Tuning an antibody against a ubiquitin-like protein

The starting design is an antibody Fv that sets its heavy-chain loops against the strands of its target and its light-chain loops near the end of a helix. The target is a ubiquitin-like domain-containing protein from Myrtoideae, possibly just one domain of it. All structures and outcomes here are computed predictions, untested by experiment.

Target sequence: MAAPITSIGTERIDVRVRGQDDRILYFKINRTARLSRLFNIYCERRQLDVQTVQFLYEGNRITGNQTPQALGLEDGAELCAFVHQTGGGRQQHGHPISR

Starting design: VH: EVQLVESGGGLVQPGGSLRLSCAASGFTLSDYEMHWVRQAPGKGLEWVAATVPSAGSTTYADSVKGRFTISADTSKNTAYLQMNSLRAEDTAVYYCARRSLDVDDEGPYWGQGTLVTVSS VL: DIQMTQSPSSLSASVGDRVTITCRASQSVSSYLAWYQQKPGKAPKLLIYSASTLQSGVPSRFSGSRSGTDFTLTISSLQPEDFATYYCQQYLDLWTFGQGTKVEIK

A model of the two together, with the target as the first chain:
């Protein structure tokens, strides 16, 4: 996996996050870092409140306390982000809900 | 040592085309987001385009959409800006820059720029 | 788009003066804000990134700070080589720049 020094080493992986509108953001993160770091940056870039967003990996909800290592994420892993609405909840889908 | 070296600027007539190159050394291009930023004579800085070379994704400023194409060749560790249908207002120094994809921030790194002059 | 409002557009100062330049983001950029110095005919030189982190090789008279969406570049004691144009930039999402502040000798 790539590392921050000349992209050599195995401690960092590429992770992409797909939003409901199919916009994809790309990140590198240390395998041992908490995913909350990635989730916070993703939400800042998308101007979302992180408390309203569900993150999924292969259809399963993941949380900010988990790490790529603990989840077994491989280089190039794709996460999905869905905005949770209070009026009935949003369903997890592999495609944009609206817009 | 990290370096970004832009080339391919020059004098071109309106409606013409140029291709700029941004040769990277000291790092692997596919690990970064690559950007072009321009500065017209006596003016401020204007973002032009970005690409994530590992994914091939691209984003453009409205002022250049449909006329400019950003790309990268990871085997040559080089990013490109193809500029078509050039206008006088495209006259500027064009800088390439990299941005880390890493959640651990490091500031943007800039090349030295290449001048593009669009004049009849 | 995240708009960066930089002020002042220009200022005149003497060697030894304390100089302050401000930049306001139209929405949160977290700490993803950079400050640049640019001299005529040269590329922008990175001074500060991550709002307050001094780039290696930059004199300690330069400092950056953040309060919410308001960012400040301070030169504690202006030197002759500091007469230049300064830009702020957010790099959280896409890139946008302040309009610049020209610092001139009085």
């Amino acid at each position: 996996m790539a590392a921050p020094i000349t992209s050599i080493g195995t401690e960092r992986i590429d992770v992409r996050v797909r939003g409901q509108d199919d916009r994809i953001l790309y990140f590198k993160i240390n395998r041992t870092a908490r995913l909350s770091r990635l989730f916070n940056i993703y939400c800042e870039r998308r101007q979302l409140d992180v408390q309203t967003v569900q993150f999924l990996y292969e259809g399963n909800r993941i949380t900010g306390n988990q790490t790529p290592q603990a989840l077994g994420l491989e280089d190039g892993a794709e996460l999905c982000a869905f905005v949770h609405q209070t009026g009935g909840g949003r369903q997890q889908h592999g495609h944009p809900i609206s817009r | 040592e990290v370096q970004l070296v832009e080339s391919g600027g020059g004098l071109v007539q309106p409606g013409g085309s140029l291709r700029l190159s941004c040769a990277a050394s000291g790092f692997t291009l596919s690990d970064y987001e690559m950007h072009w930023v321009r500065q017209a004579p006596g003016k401020g800085l204007e973002w032009v385009a970005a690409t994530v070379p590992s994914a091939g994704s691209t984003t453009y400023a409205d002022s250049v959409k449909g006329r400019f194409t950003i790309s990268a060749d990871t085997s040559k560790n080089t990013a490109y800006l193809q500029m078509n249908s050039l206008r006088a207002e495209d006259t500027a120094v064009y800088y390439c820059a990299r941005r880390s994809l890493d959640v651990d921030d490091e500031g943007p790194y800039w090349g030295q720029g290449t001048l593009v002059t669009v004049s009849s | 788009d995240i708009q960066m409002t930089q002020s002042p557009s220009s200022l005149s100062a003497s060697v030894g003066d304390r100089v302050t330049i401000t930049c306001r983001a139209s929405q949160s950029v977290s700490s993803y804000l950079a400050w640049y110095q640019q001299k005529p005919g040269k590329a922008p030189k990175l001074l500060i990134y991550s709002a307050s982190t001094l780039q290696s090789g930059v004199p300690s008279r330069f400092s950056g700070s953040r309060s919410g969406t308001d960012f400040t570049l301070t030169i504690s004691s202006l030197q002759p080589e500091d007469f230049a144009t300064y830009y702020c930039q957010q790099y959280l999402d896409l890139w946008t720049f302040g309009q610049g502040t020209k610092v001139e000798i009085k």

Numbering runs sequentially along each chain, without an antibody scheme. Binder residues are marked heavy or light; all others belong to the target.

In CDR-H3, heavy Leu101 and heavy Val103 form backbone hydrogen bonds with Lys28, and heavy Val103 nestles among Phe27, Ile29, Leu38 and Ile41. Binder aspartates pair with Arg12, Arg23, Lys28, Arg37 and Arg45. CDR-H2 rests on Tyr26, while the light chain meets Glu44 and Arg45.

1. Problem: Heavy L101F replaces a leucine lying against Tyr26 and Phe27. Is it predicted to enhance affinity, reduce it or be neutral? Solution: To reduce it, so the starting design stays. Phenylalanine keeps those contacts and adds Asp14 and Lys28, but the pose shifts. A nonpolar ring may be a poor partner for these charged neighbors.

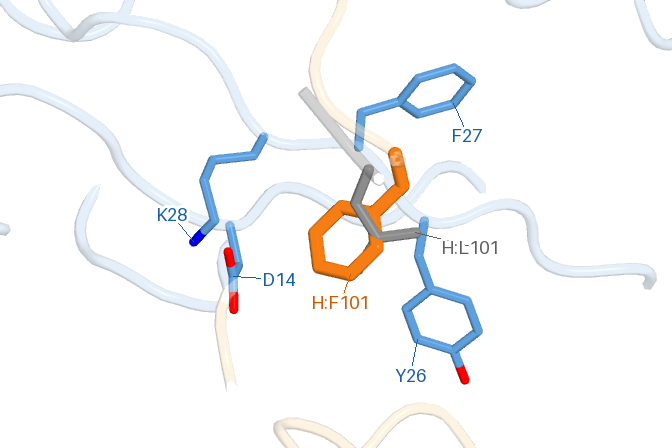
Heavy L101F, with the old side chain gray, the new one orange, and target Asp14, Tyr26, Phe27 and Lys28 blue. Throughout, dashed lines are the polar contacts of just the one model drawn; the text follows the consensus of the predictions, so the two can differ.

2. Problem: Light Q27M changes a CDR-L1 glutamine that only grazes Gln47. Does it make a better or worse binder? Solution: A better predicted binder, and the substitution is kept. Methionine settles against Gln47. Its flexible side chain may fit this loop more snugly, though an accompanying shift in pose could also contribute.

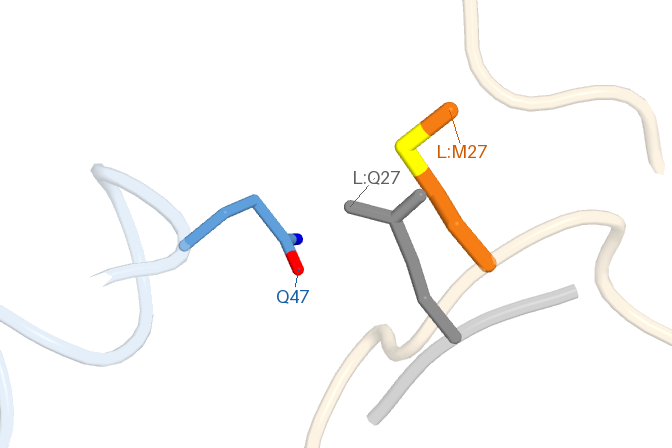
Light Q27M beside target Gln47.

3. Problem: Heavy L101R puts arginine in place of the leucine on Tyr26 and Phe27. Is it an improvement over the best design so far? Solution: Yes, a predicted improvement, and it carries forward. Arginine retains the packing and backbone bond, lies along Lys28 and forms a salt bridge with Asp14. These gains probably outweigh repulsion from Lys28.

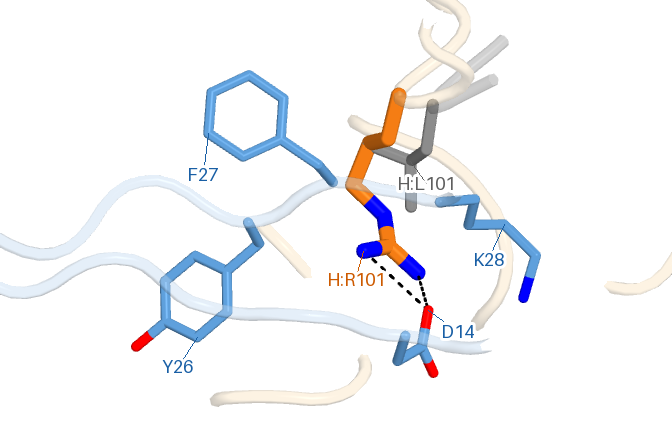
Heavy L101R among target Asp14, Tyr26, Phe27 and Lys28.

4. Problem: Heavy R101K swaps the arginine touching Asp14, Tyr26, Phe27 and Lys28 for lysine. With only this difference, does binding stay the same? Solution: No, modelled binding decreases, and arginine stays. Lysine still pairs with Asp14 but no longer lies against Lys28. Charge alone seems insufficient; arginine's reach and flat guanidinium group may matter too.

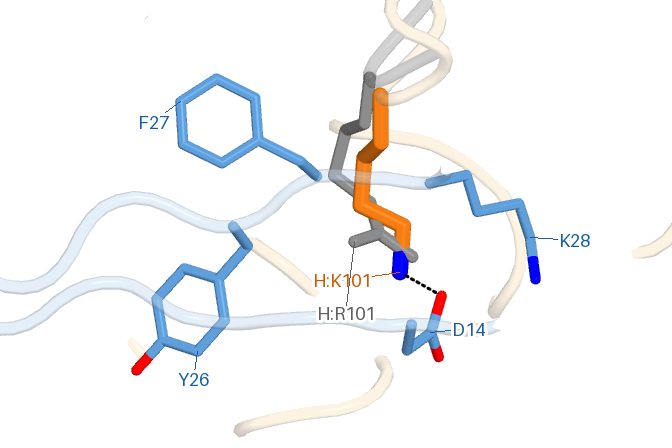
Heavy R101K with target Asp14, Tyr26, Phe27 and Lys28.

5. Problem: Light D93R reverses the charge of a CDR-L3 aspartate paired with Arg45. Is this mutant affinity-enhancing, affinity-reducing or neutral? Solution: Affinity-reducing in the prediction, so it is dropped. The arginine touches Arg45 and hydrogen-bonds to Gln47, while light Met27 loses its hold on Gln47. Trading a salt bridge for neighboring positive charges is the likely cost.

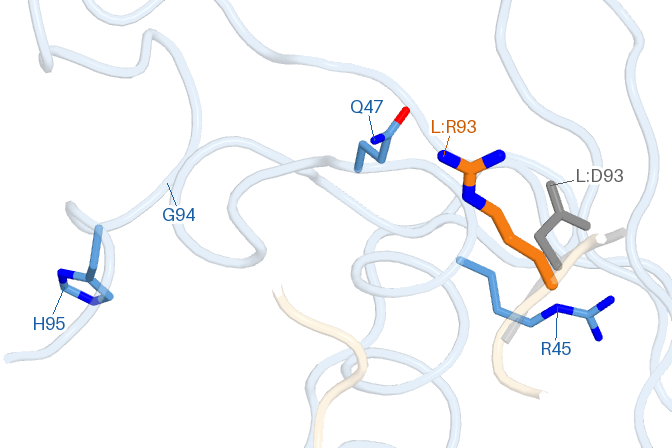
Light D93R with target Arg45, Gln47, Gly94 and His95.

6. Problem: Heavy V52L enlarges a CDR-H2 valine on Tyr26, and heavy R101W replaces the arginine paired with Asp14. Is the result a better or worse binder? Solution: A far worse predicted binder, and neither is kept. Leucine still meets Tyr26 and tryptophan covers the strands, but the Asp14 salt bridge disappears. The pose moves, and heavy Glu33 loses a salt bridge to Arg45. Added bulk and lost charge pairing may both hurt; the blame cannot be divided between the substitutions.

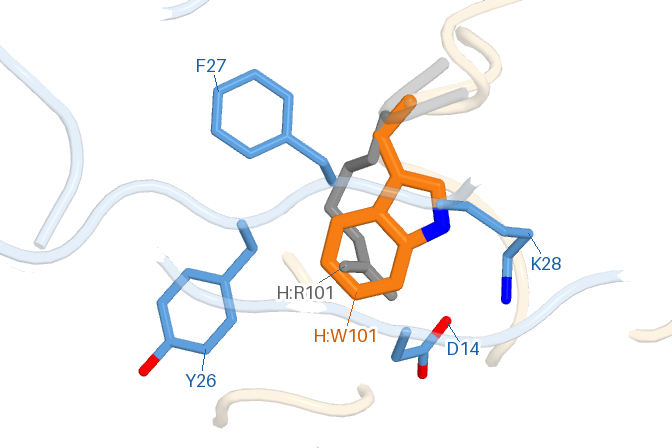
Heavy R101W against target Asp14, Tyr26, Phe27 and Lys28.

7. Problem: Light L92G removes a CDR-L3 side chain resting on Glu44 and Arg45. Does it improve on the best design so far? Solution: No, it is a predicted step backward. Glycine keeps the backbone hydrogen bond to Arg45 but loses the packing. Although light Tyr32 now meets Arg45, CDR-H3 gives up contacts with Arg12, Lys28 and Ile29. The leucine may help seat the wider interface.

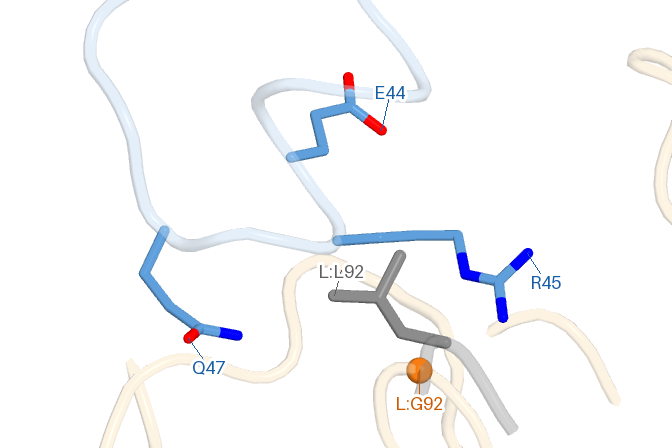
Light L92G near target Glu44, Arg45 and Gln47.

8. Problem: Heavy D102W replaces a CDR-H3 aspartate that touches Lys28 and pairs with Arg12. Does binding remain the same? Solution: No, computed binding falls sharply, and aspartate stays. Tryptophan touches both residues but cannot form the salt bridge. Heavy Asp104 also loses its pairing with Arg12, light Asp93 parts from Arg45, and heavy Arg101 leaves Tyr26. This basic patch appears to favor a small acid.

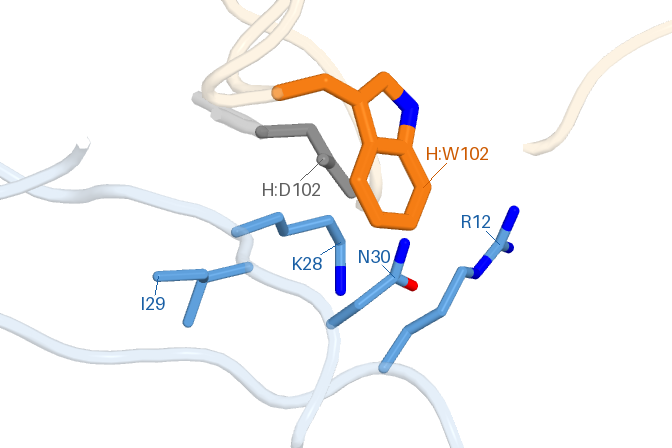
Heavy D102W with target Arg12, Lys28, Ile29 and Asn30.

9. Problem: Heavy S57V alters a CDR-H2 serine that just brushes Tyr26. Does it enhance affinity, reduce it or leave it alone? Solution: It reduces predicted affinity and is set aside. Valine makes fuller contact with Tyr26, which would ordinarily look favorable, so the contacts do not explain this result.

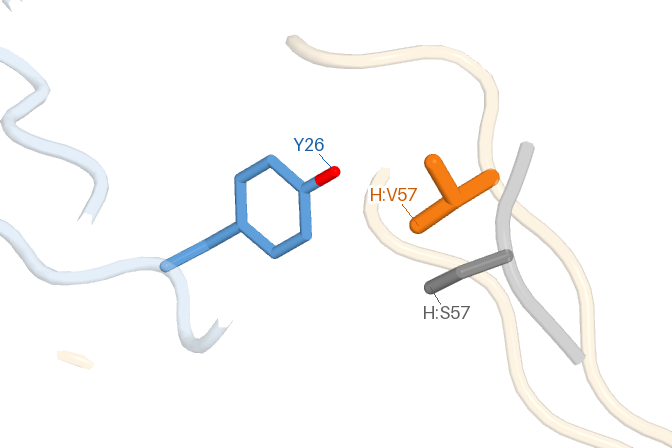
Heavy S57V beside target Tyr26.

10. Problem: Light L92M exchanges the leucine on Glu44 and Arg45 for unbranched methionine. Better binder or worse? Solution: Worse, as modelled, so leucine stays. Methionine lies against Arg45 and Gln47, leaving Glu44. Light Tyr32 gains helix contacts, but light Met27 loses Gln47, and the salt bridges from light Asp93 to Arg45 and heavy Asp104 to Arg12 break. Shape seems to matter here beyond hydrophobicity.

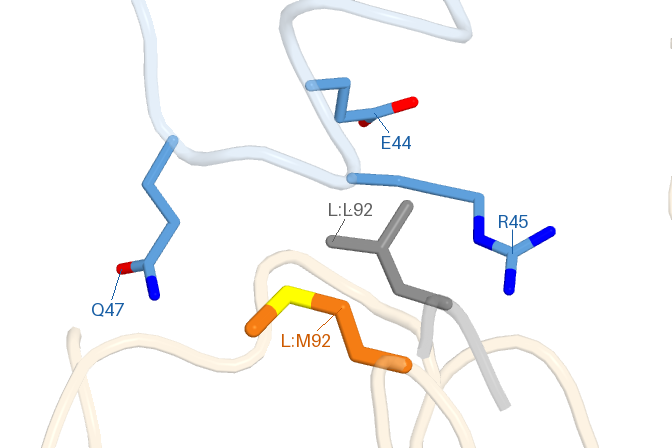
Light L92M with target Glu44, Arg45 and Gln47.

11. Problem: Light L92K puts lysine in place of that leucine on Glu44 and Arg45. Is this mutant an improvement? Solution: No, it is a large predicted step backward. Lysine forms no salt bridge with Glu44 and instead lies against Arg45 and Gln47, which lose their contacts with light Asp93 and light Met27, respectively. Positive charge beside Arg45 may compound the poor fit seen with methionine.

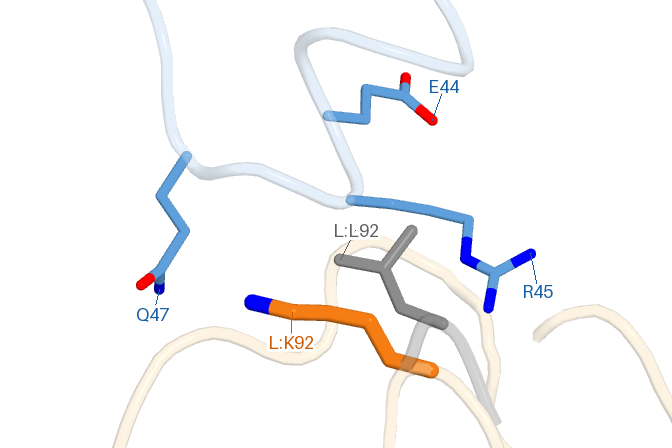
Light L92K near target Glu44, Arg45 and Gln47.

12. Problem: Heavy V52I adds one carbon to the valine on Tyr26. If that is the only difference, is binding unchanged? Solution: No, it is predicted to decrease, and valine stays. Isoleucine touches the same tyrosine, so the contacts offer no clear explanation.

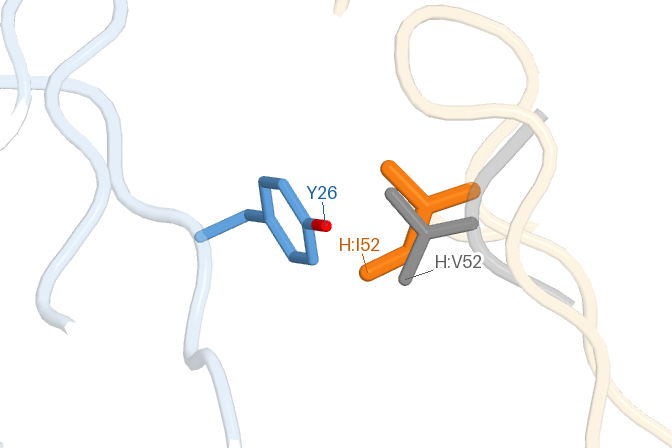
Heavy V52I beside target Tyr26.

13. Problem: Heavy S54I replaces a CDR-H2 serine with no lasting target contact, and light Y32W replaces a CDR-L1 tyrosine that skims Ile41 and Glu44. Is the pair affinity-enhancing, affinity-reducing or neutral? Solution: Affinity-enhancing in the prediction, and both carry forward. Isoleucine reaches Asp14 and Tyr26, while tryptophan rests on Ile41 and hydrogen-bonds to Glu44. In exchange, heavy Val52 leaves Tyr26, heavy Arg101 leaves Phe27 and light Met27 leaves Gln47. The larger side chains plausibly fill gaps, though neither can be credited alone.

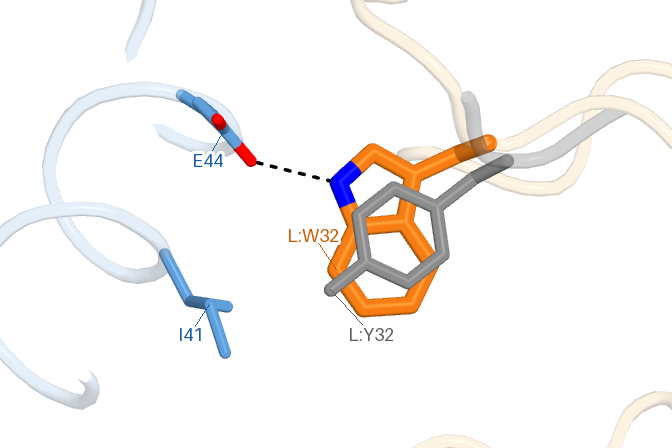
Light Y32W with target Ile41 and Glu44.

14. Problem: Heavy R101Y replaces the arginine now touching Asp14, Tyr26 and Lys28. Does the binder become better or worse? Solution: Worse, by prediction, so arginine remains. Tyrosine keeps the backbone bond and lies against Tyr26, Phe27 and Lys28. That packing apparently cannot make up for the missing Asp14 salt bridge.

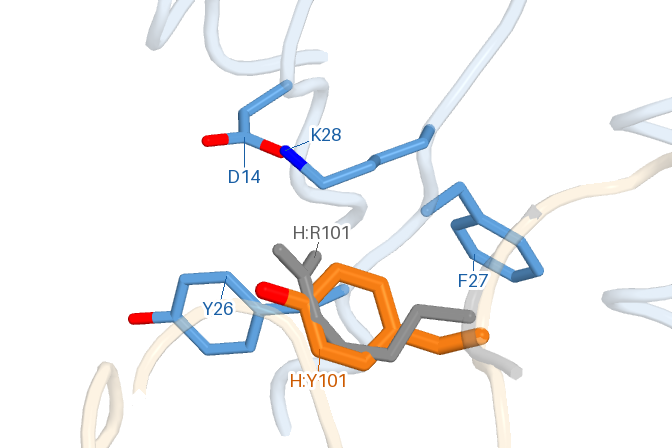
Heavy R101Y among target Asp14, Tyr26, Phe27 and Lys28.

15. Problem: Light L92H puts a polar ring where leucine meets Glu44 and Arg45. Does it beat the best design so far? Solution: No, it is a computed step backward. Histidine hydrogen-bonds to the Glu44 backbone and touches Arg45 and Gln47, and light Trp32 gains contact with Arg45. However, the packing against Glu44 and the salt bridge from light Asp93 to Arg45 vanish, probably outweighing those gains.

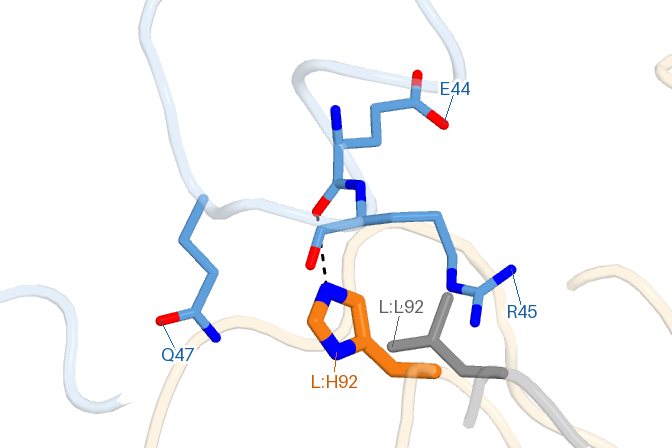
Light L92H with target Glu44, Arg45 and Gln47.

16. Problem: Heavy R99V removes a CDR-H3 positive charge near Arg45, while heavy R101L removes the one paired with Asp14. With just these differences, does binding hold steady? Solution: No, predicted binding drops steeply, and both are discarded. Valine makes no consistent contact, and leucine keeps only its backbone bond to Lys28. Heavy Val103 regains Phe27, but Arg45 loses its bonds to light Leu92 and light Asp93. Losses on both chains may explain the drop, though neither substitution is isolated.

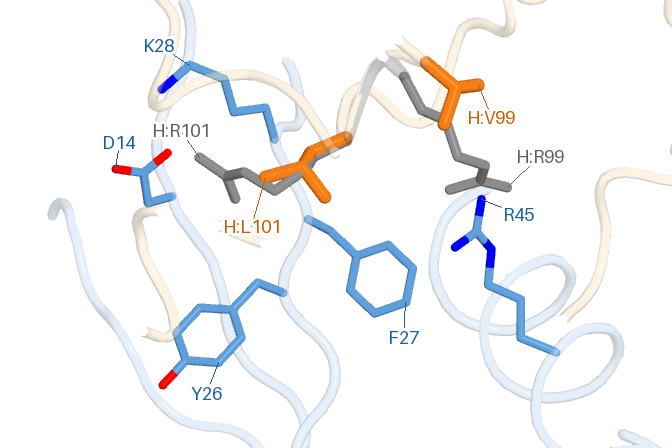
Heavy R99V and heavy R101L with target Asp14, Tyr26, Phe27, Lys28 and Arg45.

17. Problem: Heavy D31Y replaces a CDR-H1 aspartate that pairs with Lys28 but sits near the like-charged Asp14. Is affinity enhanced, reduced or unaffected? Solution: Modelled affinity is reduced, so aspartate stays. Tyrosine still touches Lys28, without the salt bridge. That attraction seems worth more than relief from the nearby repulsion.

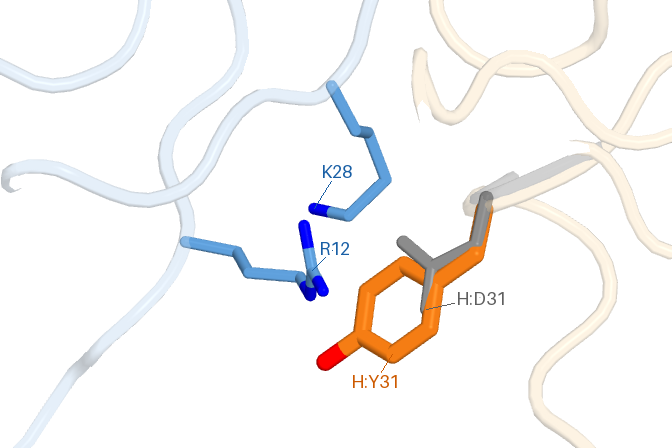
Heavy D31Y near target Arg12 and Lys28.

18. Problem: Heavy L101 returns through heavy R101L, replacing the arginine on Asp14, Tyr26 and Lys28, and light L94P changes a CDR-L3 leucine with no regular target contact. Better binder or worse? Solution: A worse predicted binder, and neither is kept. The new leucine meets Tyr26 and Phe27, heavy Val103 regains Phe27, and proline makes no lasting contact. The Asp14 salt bridge and the backbone bond from light Leu92 to Arg45 both disappear. The lost charge, a loop constrained by proline, or both could be responsible.

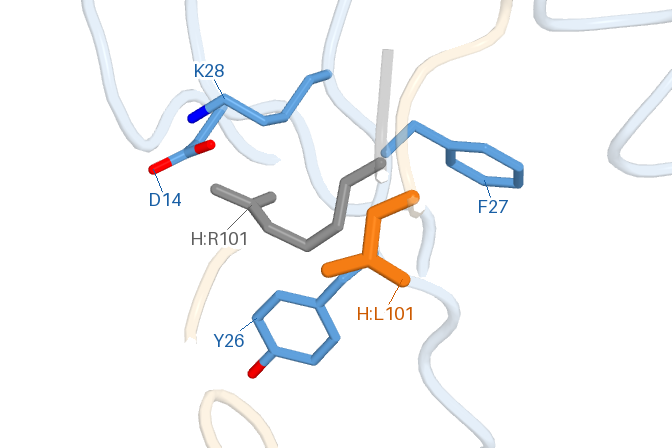
Heavy R101L with target Asp14, Tyr26, Phe27 and Lys28.

The best design overall is mutant 13, carrying heavy S54I, heavy L101R, light Q27M and light Y32W. It is predicted to be far better than the start, and its interface is modelled with confidence.

Final design: VH: EVQLVESGGGLVQPGGSLRLSCAASGFTLSDYEMHWVRQAPGKGLEWVAATVPIAGSTTYADSVKGRFTISADTSKNTAYLQMNSLRAEDTAVYYCARRSRDVDDEGPYWGQGTLVTVSS VL: DIQMTQSPSSLSASVGDRVTITCRASMSVSSWLAWYQQKPGKAPKLLIYSASTLQSGVPSRFSGSRSGTDFTLTISSLQPEDFATYYCQQYLDLWTFGQGTKVEIK

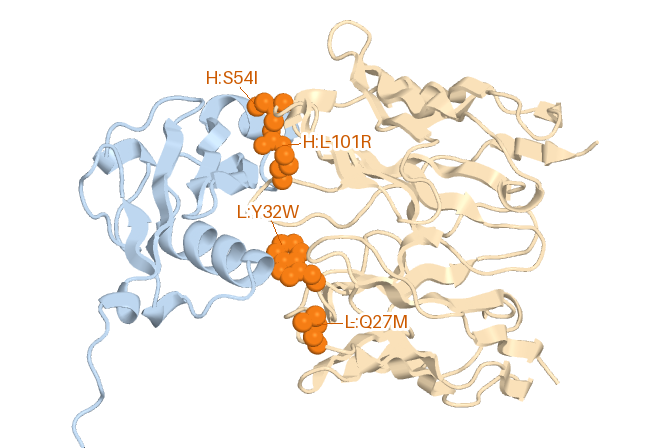
The final complex, with the target pale blue, the binder pale orange and the side chains that differ from the start as orange spheres.

What does this target want from a binder? Along the strands, the predictions favor arginine at heavy 101, which combines an Asp14 salt bridge with packing against Tyr26 and Lys28. Heavy Val103, never varied here, adds a backbone bond to Lys28 and nonpolar contact with Ile29, Leu38 and Ile41. Facing the basic residues, they favor aspartates: heavy 31 for Lys28, heavy 102 for Arg12 and light 93 for Arg45. Heavy Glu33 and heavy Asp104 extend that pattern to Arg45 and Arg37.

At the helix, the predictions prefer leucine at light 92, the only residue tried there that packs against both Glu44 and Arg45. They also favor light Trp32 on the helix together with heavy Ile54 on the strands. Methionine at light 27 helps when introduced, although its Gln47 contact does not persist.

The predictions argue against aromatics or lysine at heavy 101, replacing the paired aspartates, positive charge at light 92 or 93, and extra bulk at heavy 52 or 57. A new contact is best judged alongside what it displaces, especially the salt bridges around it.